Engineer: The target is a DNA-binding CsgD family transcriptional regulator from Sphingomonas: MNFYPNVRLTSREEEVCRLVIKGLSAAEIGHCLGISARTVDQHCNNVSLKLGSENRAHMVAHLLVRGLIVITTADL

The starting binder is a nanobody: QVQLVESGGGLVQAGGSLRLSCAASGFTFSSSVMGWYRQAPGKQRELVAAISDDGDTNYADFVKGRFTISRGNAKNTVYLQMNSLSVEDTAVYYCATFLNDEETGRQRRYWGQGTQVTVSS

Computed backbone of the complex, before any changes:
């Protein structure tokens, strides 16, 4: 049975994850946020480990199912 | 080649303590998130604790202040101090990290071999 621990995203982690969900690459996210692609990857890896996800796609599923990021059709 | 080697598991009586260690090699440890997962018989692996490269920590709710994750960047080692153990903590404990492929940028999780923790009543 899956357990969903309380996971906190930092402000920067949330910003990165919202852009991942929109389909941007690490380089594109870095340009948007004024940080390096490596720093974007570090944020994603922190989030993925906190969530217990297997990979980035699974990270996105966790973010949405747990309600950590809420999206609408305007985000598509 | 990424290697994660856990140690410190064993048999302990309820209420006791253990300290797990995970020695890491094959990647830049100081810039990587590290974590501990566990898997009890018949259950899926579940996160126990995570520590980011800058030292921020996150714990599963069942930990309830009993465990502490820490890292020694000079020794390329992540630790899990486990106190007030109960039989429900019996599991194989795994060290884990996420890294990115330099060329593709794809996220990949890496596991250690696991160390058995058995708590007797």
């Amino acid at each position: 049975m899956n357990f969903y621990p309380n996971v906190r995203l930092t402000s920067r982690e949330e910003e990165v994850c919202r852009l991942v969900i929109k389909g941007l690459s690490a380089a594109e996210i870095g340009h948007c946020l004024g940080i390096s692609a490596r720093t974007v990857d570090q944020h994603c890896n922190n989030v993925s480990l906190k969530l217990g996800s297997e990979n980035r796609a699974h990270m996105v599923a966790h973010l949405l199912v747990r309600g950590l990021i809420v999206i609408t059709t305007a985000d598509l | 080649q990424v290697q994660l080697v856990e140690s410190g598991g064993g048999l302990v009586q309820a209420g006791g303590s253990l300290r797990l260690s995970c020695a890491a090699s094959g990647f830049t440890f100081s810039s990587s998130v590290m974590g501990w997962y566990r898997q009890a018989p018949g259950k899926q692996r579940e996160l126990v604790a995570a520590i980011s490269d800058d030292g921020d920590t996150n714990y599963a709710d069942f930990v309830k202040g009993r465990f502490t994750i820490s890292r020694g960047n000079a020794k390329n080692t992540v630790y899990l101090q486990m106190n007030s153990l109960s039989v429900e903590d019996t599991a194989v404990y795994y060290c884990a990290t996420f890294l990115n492929d330099e060329e593709t940028g794809r996220q990949r999780r890496y596991w250690g071999q696991g160390t058995q923790v058995t708590v007797s009543s």

Where do they meet?

Analyst: Numbering each chain sequentially, the site centres on the target's helical residues N45, N46, S48, L49 and K50 and its following loop, G52 to N55. All three binder CDRs take part, along with framework residues such as Y37 and L47. Every structure and outcome here is a model's prediction, unconfirmed by measurement.

Engineer: With the starting design as the reference, what does S31D/V33Y/Q107H/R109S do?

Analyst: The backbone of binder S31 hydrogen-bonds to target Q42, and V33 rests against target N45, N46 and L49. Binder Q107 hydrogen-bonds to target C44, N45, S48 and R56, while R109 forms a salt bridge with target E54. This mutant is far less likely to bind, by the model. It cannot be placed reliably, so contacts cannot single out a cause.

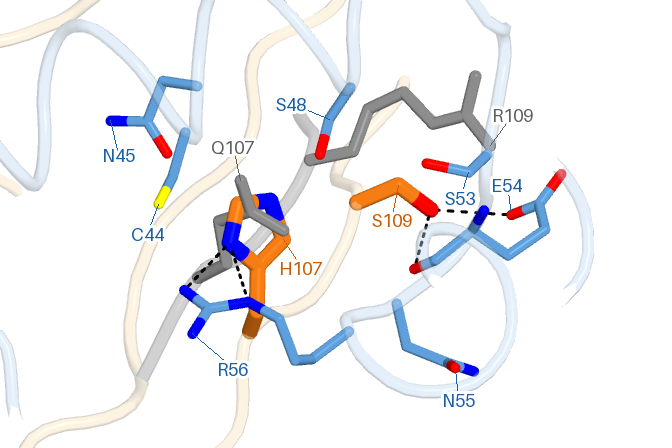
Q107H and R109S near target N45, S48, E54 and R56, with old side chains gray, new ones orange and target residues blue. These views use one predicted model apiece and draw its polar contacts as dashes; only those that persist from model to model count as bonds in the text.

Engineer: What about S31D/V33P/L99I?

Analyst: Besides those same CDR1 positions, this changes L99, which grazes target N45. The mutant is predicted to bind more tightly and becomes the reference. D31 forms a salt bridge with target R38, P33 keeps valine's partners, and I99 stays marginal. Binder S52 and D53 also pick up target N46. Charge pairing or a stiffer CDR1 could help, but this mutant cannot separate them.

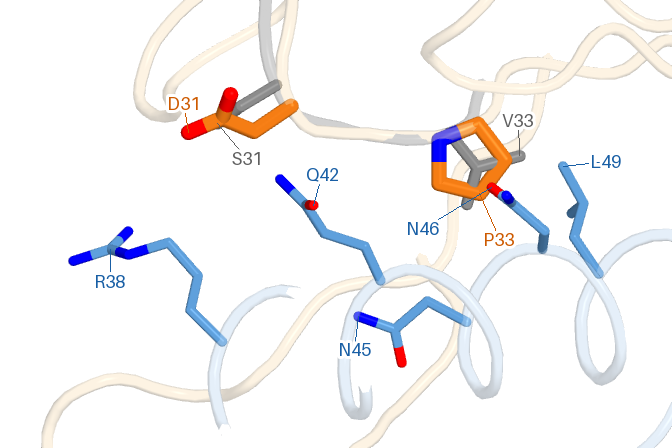
V33P and S31D with target R38, Q42, N45, N46 and L49.

Engineer: How does D31L/G35I/Q107L compare?

Analyst: D31 pairs with target R38, G35 just reaches target L49, and Q107 hydrogen-bonds to target N45 and R56. The predicted effect is strongly negative, with no dependable arrangement of the complex. Losing polar partners or adding bulk at binder position 35 might be responsible.

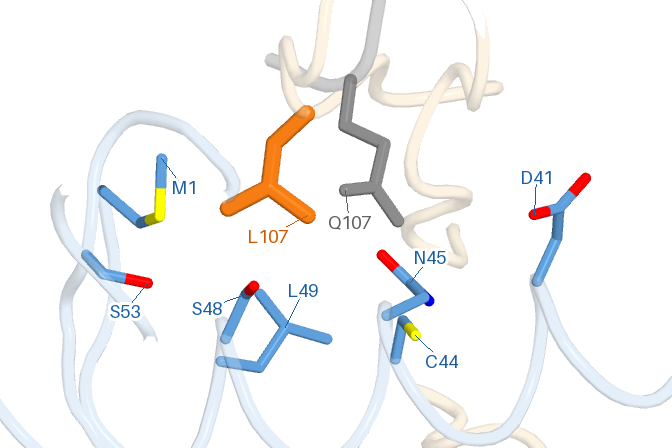
Q107L with target D41, C44, N45 and S48.

Engineer: And A50K/D53R/F98Y?

Analyst: Binder A50 touches target K50, D53 hydrogen-bonds to target N46, and F98 lies across target N45, S48, L49, E54 and N55. Binding is predicted to be much weaker. Y98 adds hydrogen bonds to the target backbone, but the new lysine lies against target L49 and K50, and R53 approaches target R38. Repulsion between positive charges is a plausible cause.

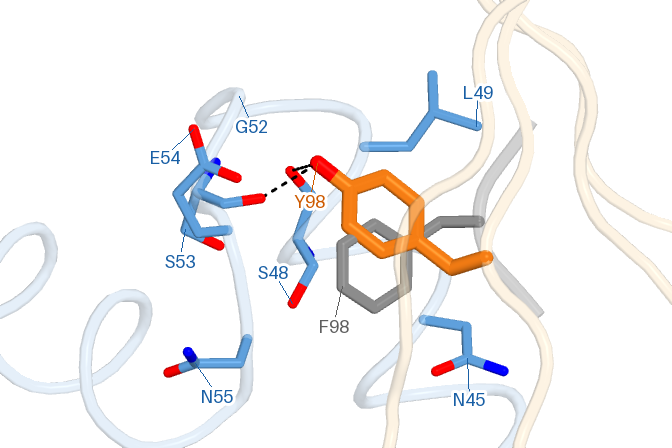
F98Y with target N45, S48, L49 and S53.

Engineer: What happens with P33V alone?

Analyst: P33 sits against target N45, N46 and L49. Restoring valine makes the design less likely to bind, by the model. Valine touches the same residues, though some CDR3 contacts shift. Proline's advantage may therefore lie in its compact ring and restricted backbone, which could hold CDR1 in a suitable shape.

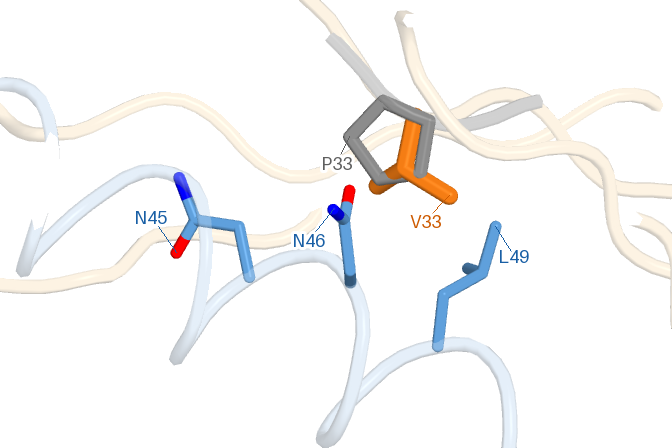
P33V with target N45, N46 and L49.

Engineer: What of S52K/T57I/Q107K?

Analyst: S52 touches target N46, the T57 backbone hydrogen-bonds to target R8, and Q107 bonds to target N45 and R56. The predicted effect is negative. K52 touches target H43 and N46, I57 has no lasting contact, and K107 pairs with target D41 but lies near target R56. That repulsion, plus lost hydrogen bonds to target N45 and N46, may outweigh the new salt bridge.

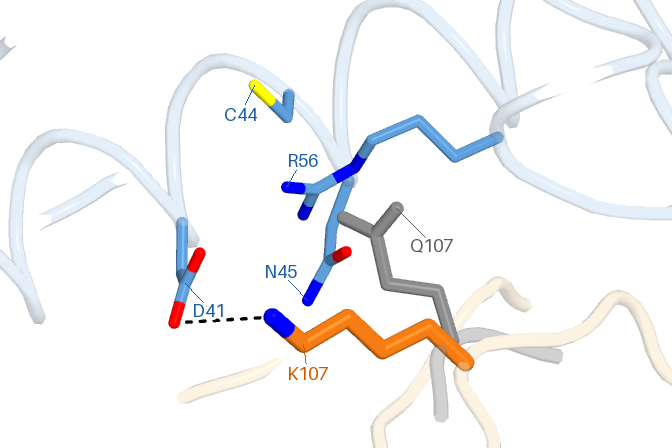
Q107K with target D41, N45 and R56.

Engineer: How does P33T/T97V/R109Y fare?

Analyst: P33 lies on the target helix, and T97 brushes target L49. R109 bonds to the backbone of target G52 and S53 and pairs with target E54. The mutant is predicted to bind far more weakly. T33 hydrogen-bonds to target N46 but loses proline's other partners, V97 stays marginal, and Y109 spreads over the target loop. Given P33V, losing proline probably contributes.

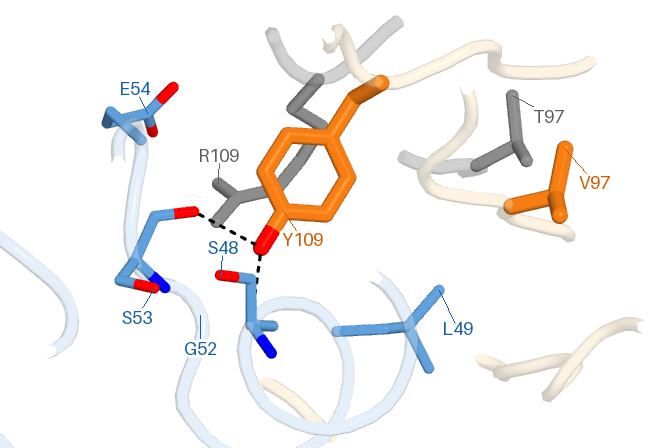
R109Y and T97V with target L49, G52, S53 and E54.

Engineer: What does D31A do?

Analyst: It removes the salt bridge to target R38. Predicted binding is about the same, and the reference keeps D31. Alanine only skims target Q42, so the bridge appears dispensable, perhaps because water solvates those charges about as well as they satisfy each other.

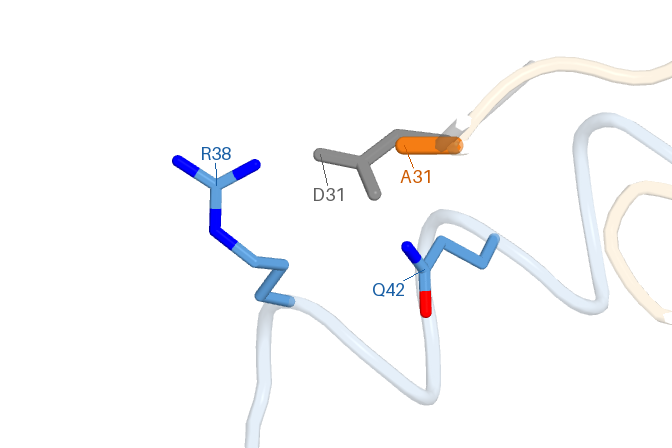
D31A with target R38 and Q42.

Engineer: And D56G?

Analyst: D56, in CDR2, forms a salt bridge with target R8. The mutant is less likely to bind, by the model. Glycine makes no persistent contact, so this charge pair may matter more than the one at binder D31, although glycine could also loosen the loop.

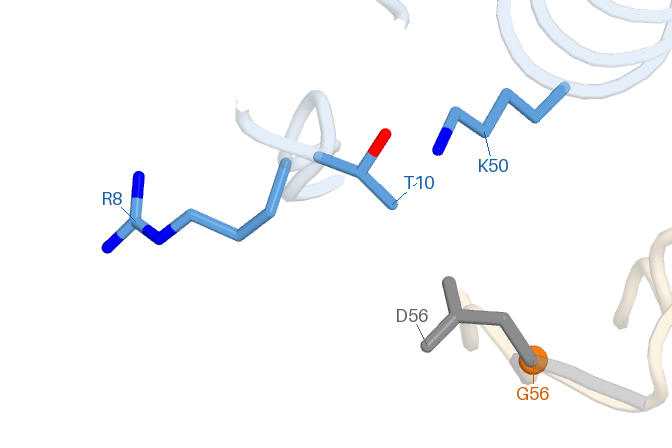
D56G with target R8, T10 and K50.

Engineer: What is predicted for S52Y?

Analyst: Binder S52 rests against target N46. The predicted effect is large and negative. Tyrosine keeps that contact and reaches target K50, while CDR3 contacts rearrange and binder N100 loses its hydrogen bond to target D41. The ring may be too bulky to let the binder sit as before.

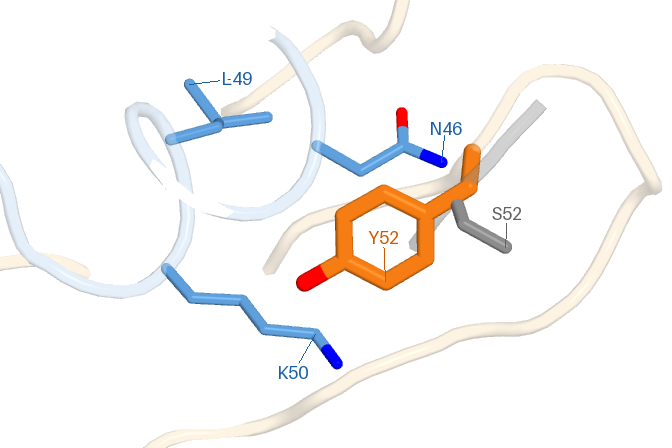
S52Y with target N46, L49 and K50.

Engineer: What about F98V?

Analyst: F98, in CDR3, spans target N45, S48, L49, E54 and N55. This mutant is predicted to bind more tightly and becomes the reference. Valine keeps only the helix contacts, while binder R109 gains hydrogen bonds to the backbone of target S48 and L49. A smaller hydrophobic side chain probably lets its neighbours settle closer to the helix.

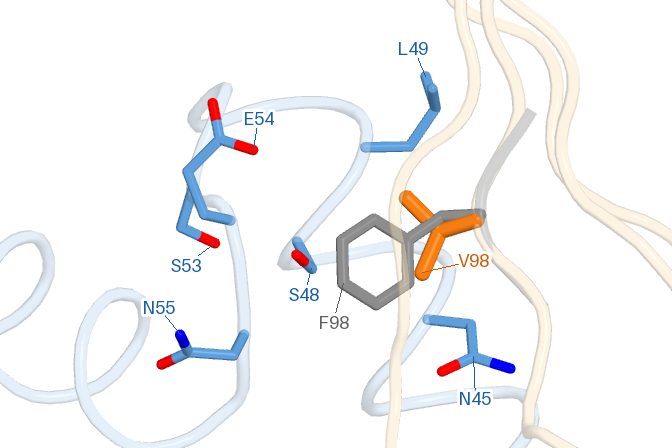
F98V with target N45, S48, L49, E54 and N55.

Engineer: How does R109M compare with that?

Analyst: R109 now bonds to the backbone of target S48, L49 and S53. Predicted binding is essentially unchanged, so the edit is not carried forward. Methionine lies against target L49, G52 and E54, and its backbone hydrogen-bonds to that of E54. These contacts seem to compensate for arginine's bonds.

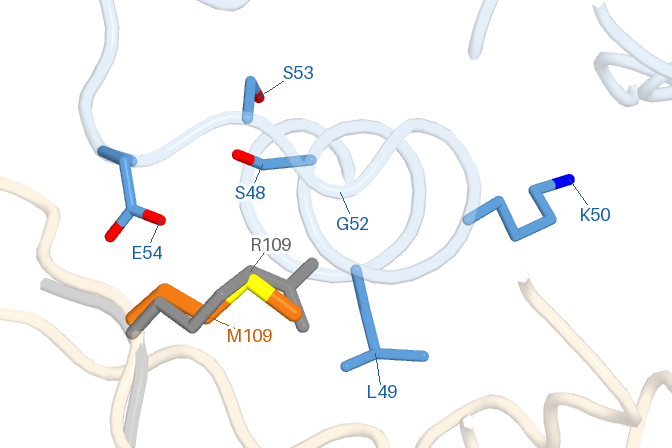
R109M with target S48, L49, G52, S53 and E54.

Engineer: And N58I/Y59S/I99H/N100K?

Analyst: N58 bonds to the backbone of target N6 and R8 and touches target K50. Y59 and I99 graze target N6 and N45 respectively, while N100 touches target D41 and hydrogen-bonds to target N45. The mutant is predicted to bind more weakly. I58 keeps only target K50, S59 loses contact, H99 stays marginal, and K100 pairs with target D41. The lost hydrogen bonds may cost more than the bridge returns, but no edit is isolated.

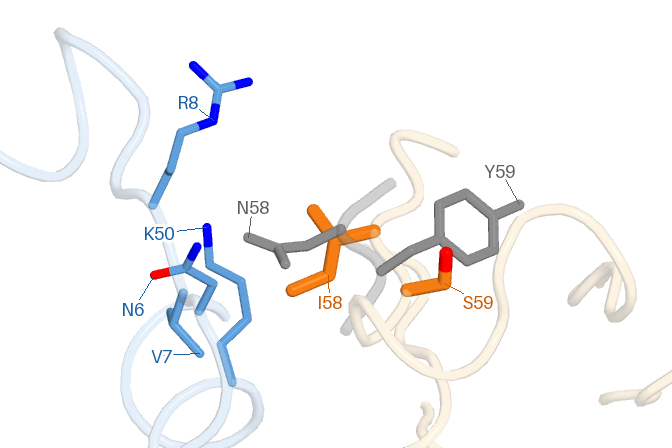
N58I and Y59S with target N6, V7, R8 and K50.

Engineer: What does S32A/N58F/E102P/R109M do?

Analyst: Binder S32 and E102 have no regular partners, while N58 and R109 make the bonds to the target backbone just described. The predicted effect is positive, and all four edits enter the reference. F58 lies against target V7 and K50, M109 covers target L49 and G52 through E54, and A32 and P102 stay out of steady contact. Since R109M alone is neutral, aromatic packing or loop stiffening might explain the gain, though the credit cannot be divided.

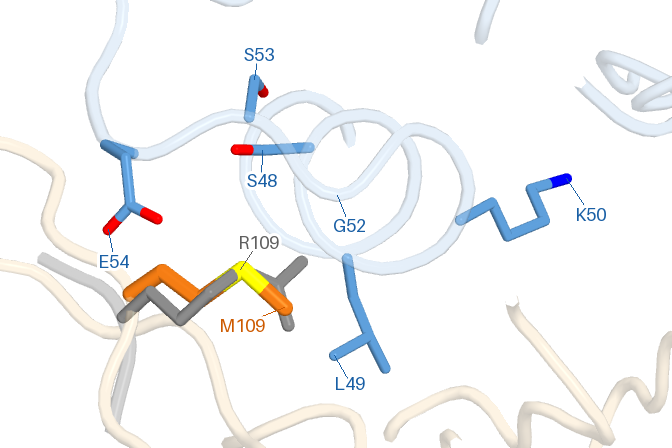
R109M with target L49, G52, S53 and E54.

Engineer: What about D31A in this reference?

Analyst: D31 still pairs with target R38. By the model, the mutant is about as likely to bind, and D31 stays. Alanine makes only glancing contact with target R38 and Q42, again suggesting that the bridge adds little.

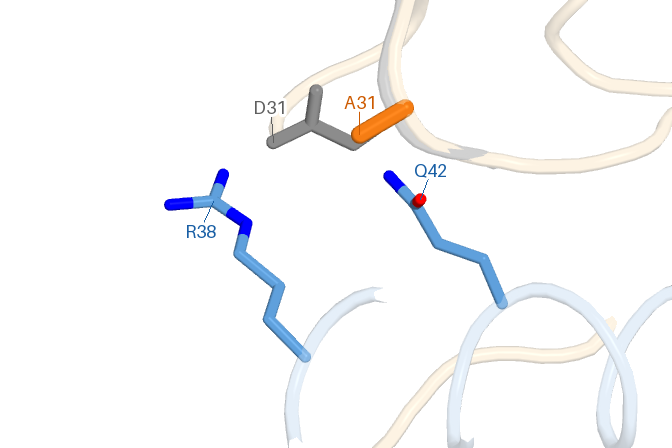
D31A beside target R38 and Q42.

Engineer: How does D31S/P33V/V98F fare?

Analyst: It restores starting residues where D31 meets target R38 and where P33 and V98 meet the helix around target L49. Predicted binding is far weaker. S31 only grazes target Q42, and although V33 and F98 keep the helix contacts, binder D53 and N100 lose their hydrogen bonds to target N46 and N45. The single edits point to binder positions 33 and 98 as the likelier causes.

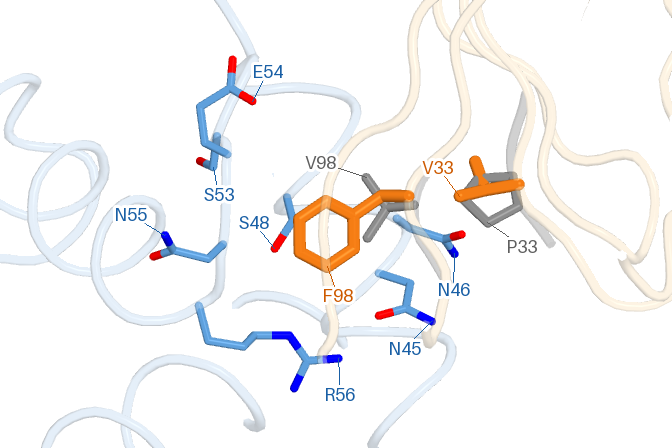
V98F and P33V with target N45, N46, S48 and N55.

Engineer: And G35L?

Analyst: Binder G35 is just within reach of target L49. The mutant is much less likely to bind, by the model, and has no reliable placement. As with the mutant containing G35I, there may be no room for a large side chain.

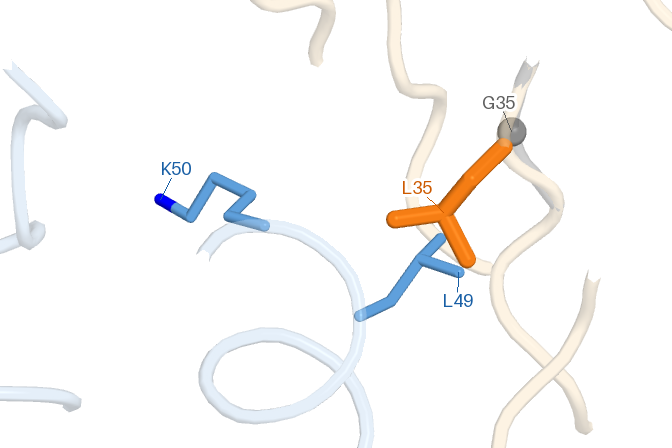
G35L, laid onto the reference's pose, with target L49 and K50.

Engineer: What happens with P33Y?

Analyst: P33 contacts target N45, N46 and L49. The predicted effect is strongly negative. Tyrosine loses target N45, and binder D53 loses its hydrogen bond to target N46. This fits a position that prefers proline's compact, rigid shape.

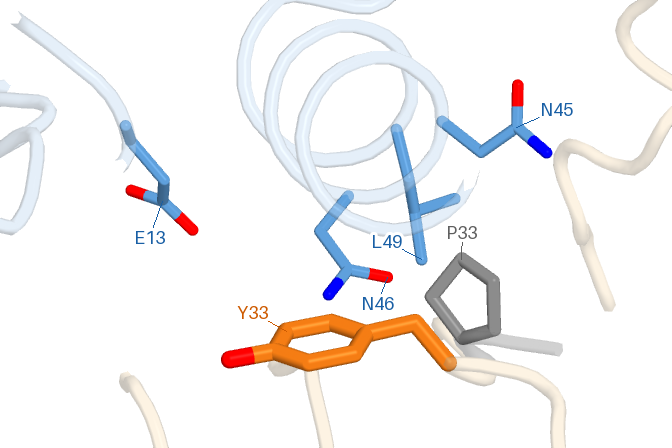
P33Y with target E13, N45, N46 and L49.

Engineer: Which design comes out best overall?

Analyst: The current reference, carrying S31D/S32A/V33P/N58F/F98V/L99I/E102P/R109M. It is predicted to bind far more tightly than the start, with a confidently modelled interface: QVQLVESGGGLVQAGGSLRLSCAASGFTFSDAPMGWYRQAPGKQRELVAAISDDGDTFYADFVKGRFTISRGNAKNTVYLQMNSLSVEDTAVYYCATVINDPETGRQRMYWGQGTQVTVSS

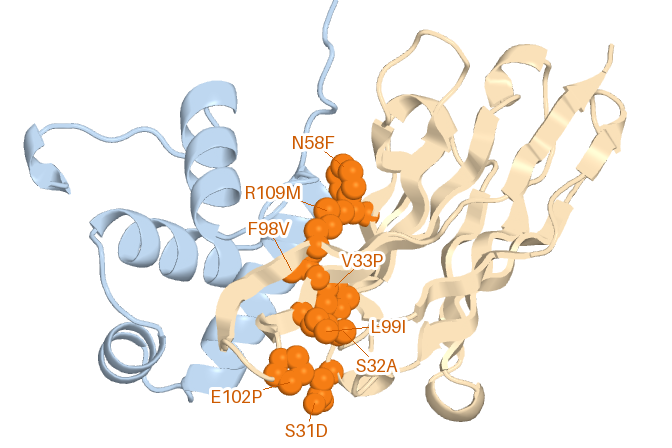
The final complex, with the target pale blue, the binder pale orange and side chains that differ from the start as orange spheres.

Engineer: So what does this target want from a binder?

Analyst: The predictions favor compact side chains against the helix around target L49. Single edits support proline at binder position 33, valine over phenylalanine at 98, and keeping the small G35 and S52. They also support binder D56, which can pair with target R8.

Around that core, the favored design keeps polar D53, N100 and Q107, which hydrogen-bond to target N46, N45, and S48 and R56, respectively. Its aromatic F58 lies against target V7 and K50. The evidence for those four positions comes only from combined edits. Binder Y37 and L47 supply framework contacts but are never varied. There is latitude at binder position 31, where aspartate and alanine fare alike, and at 109, where arginine or methionine can lie along the target loop.

The predictions argue against bulk at binder positions 33, 35, 52 and 98 and, more tentatively, against positive charges near target R38, K50 and R56. They favor a close fit to the helix over extra contacts from larger side chains.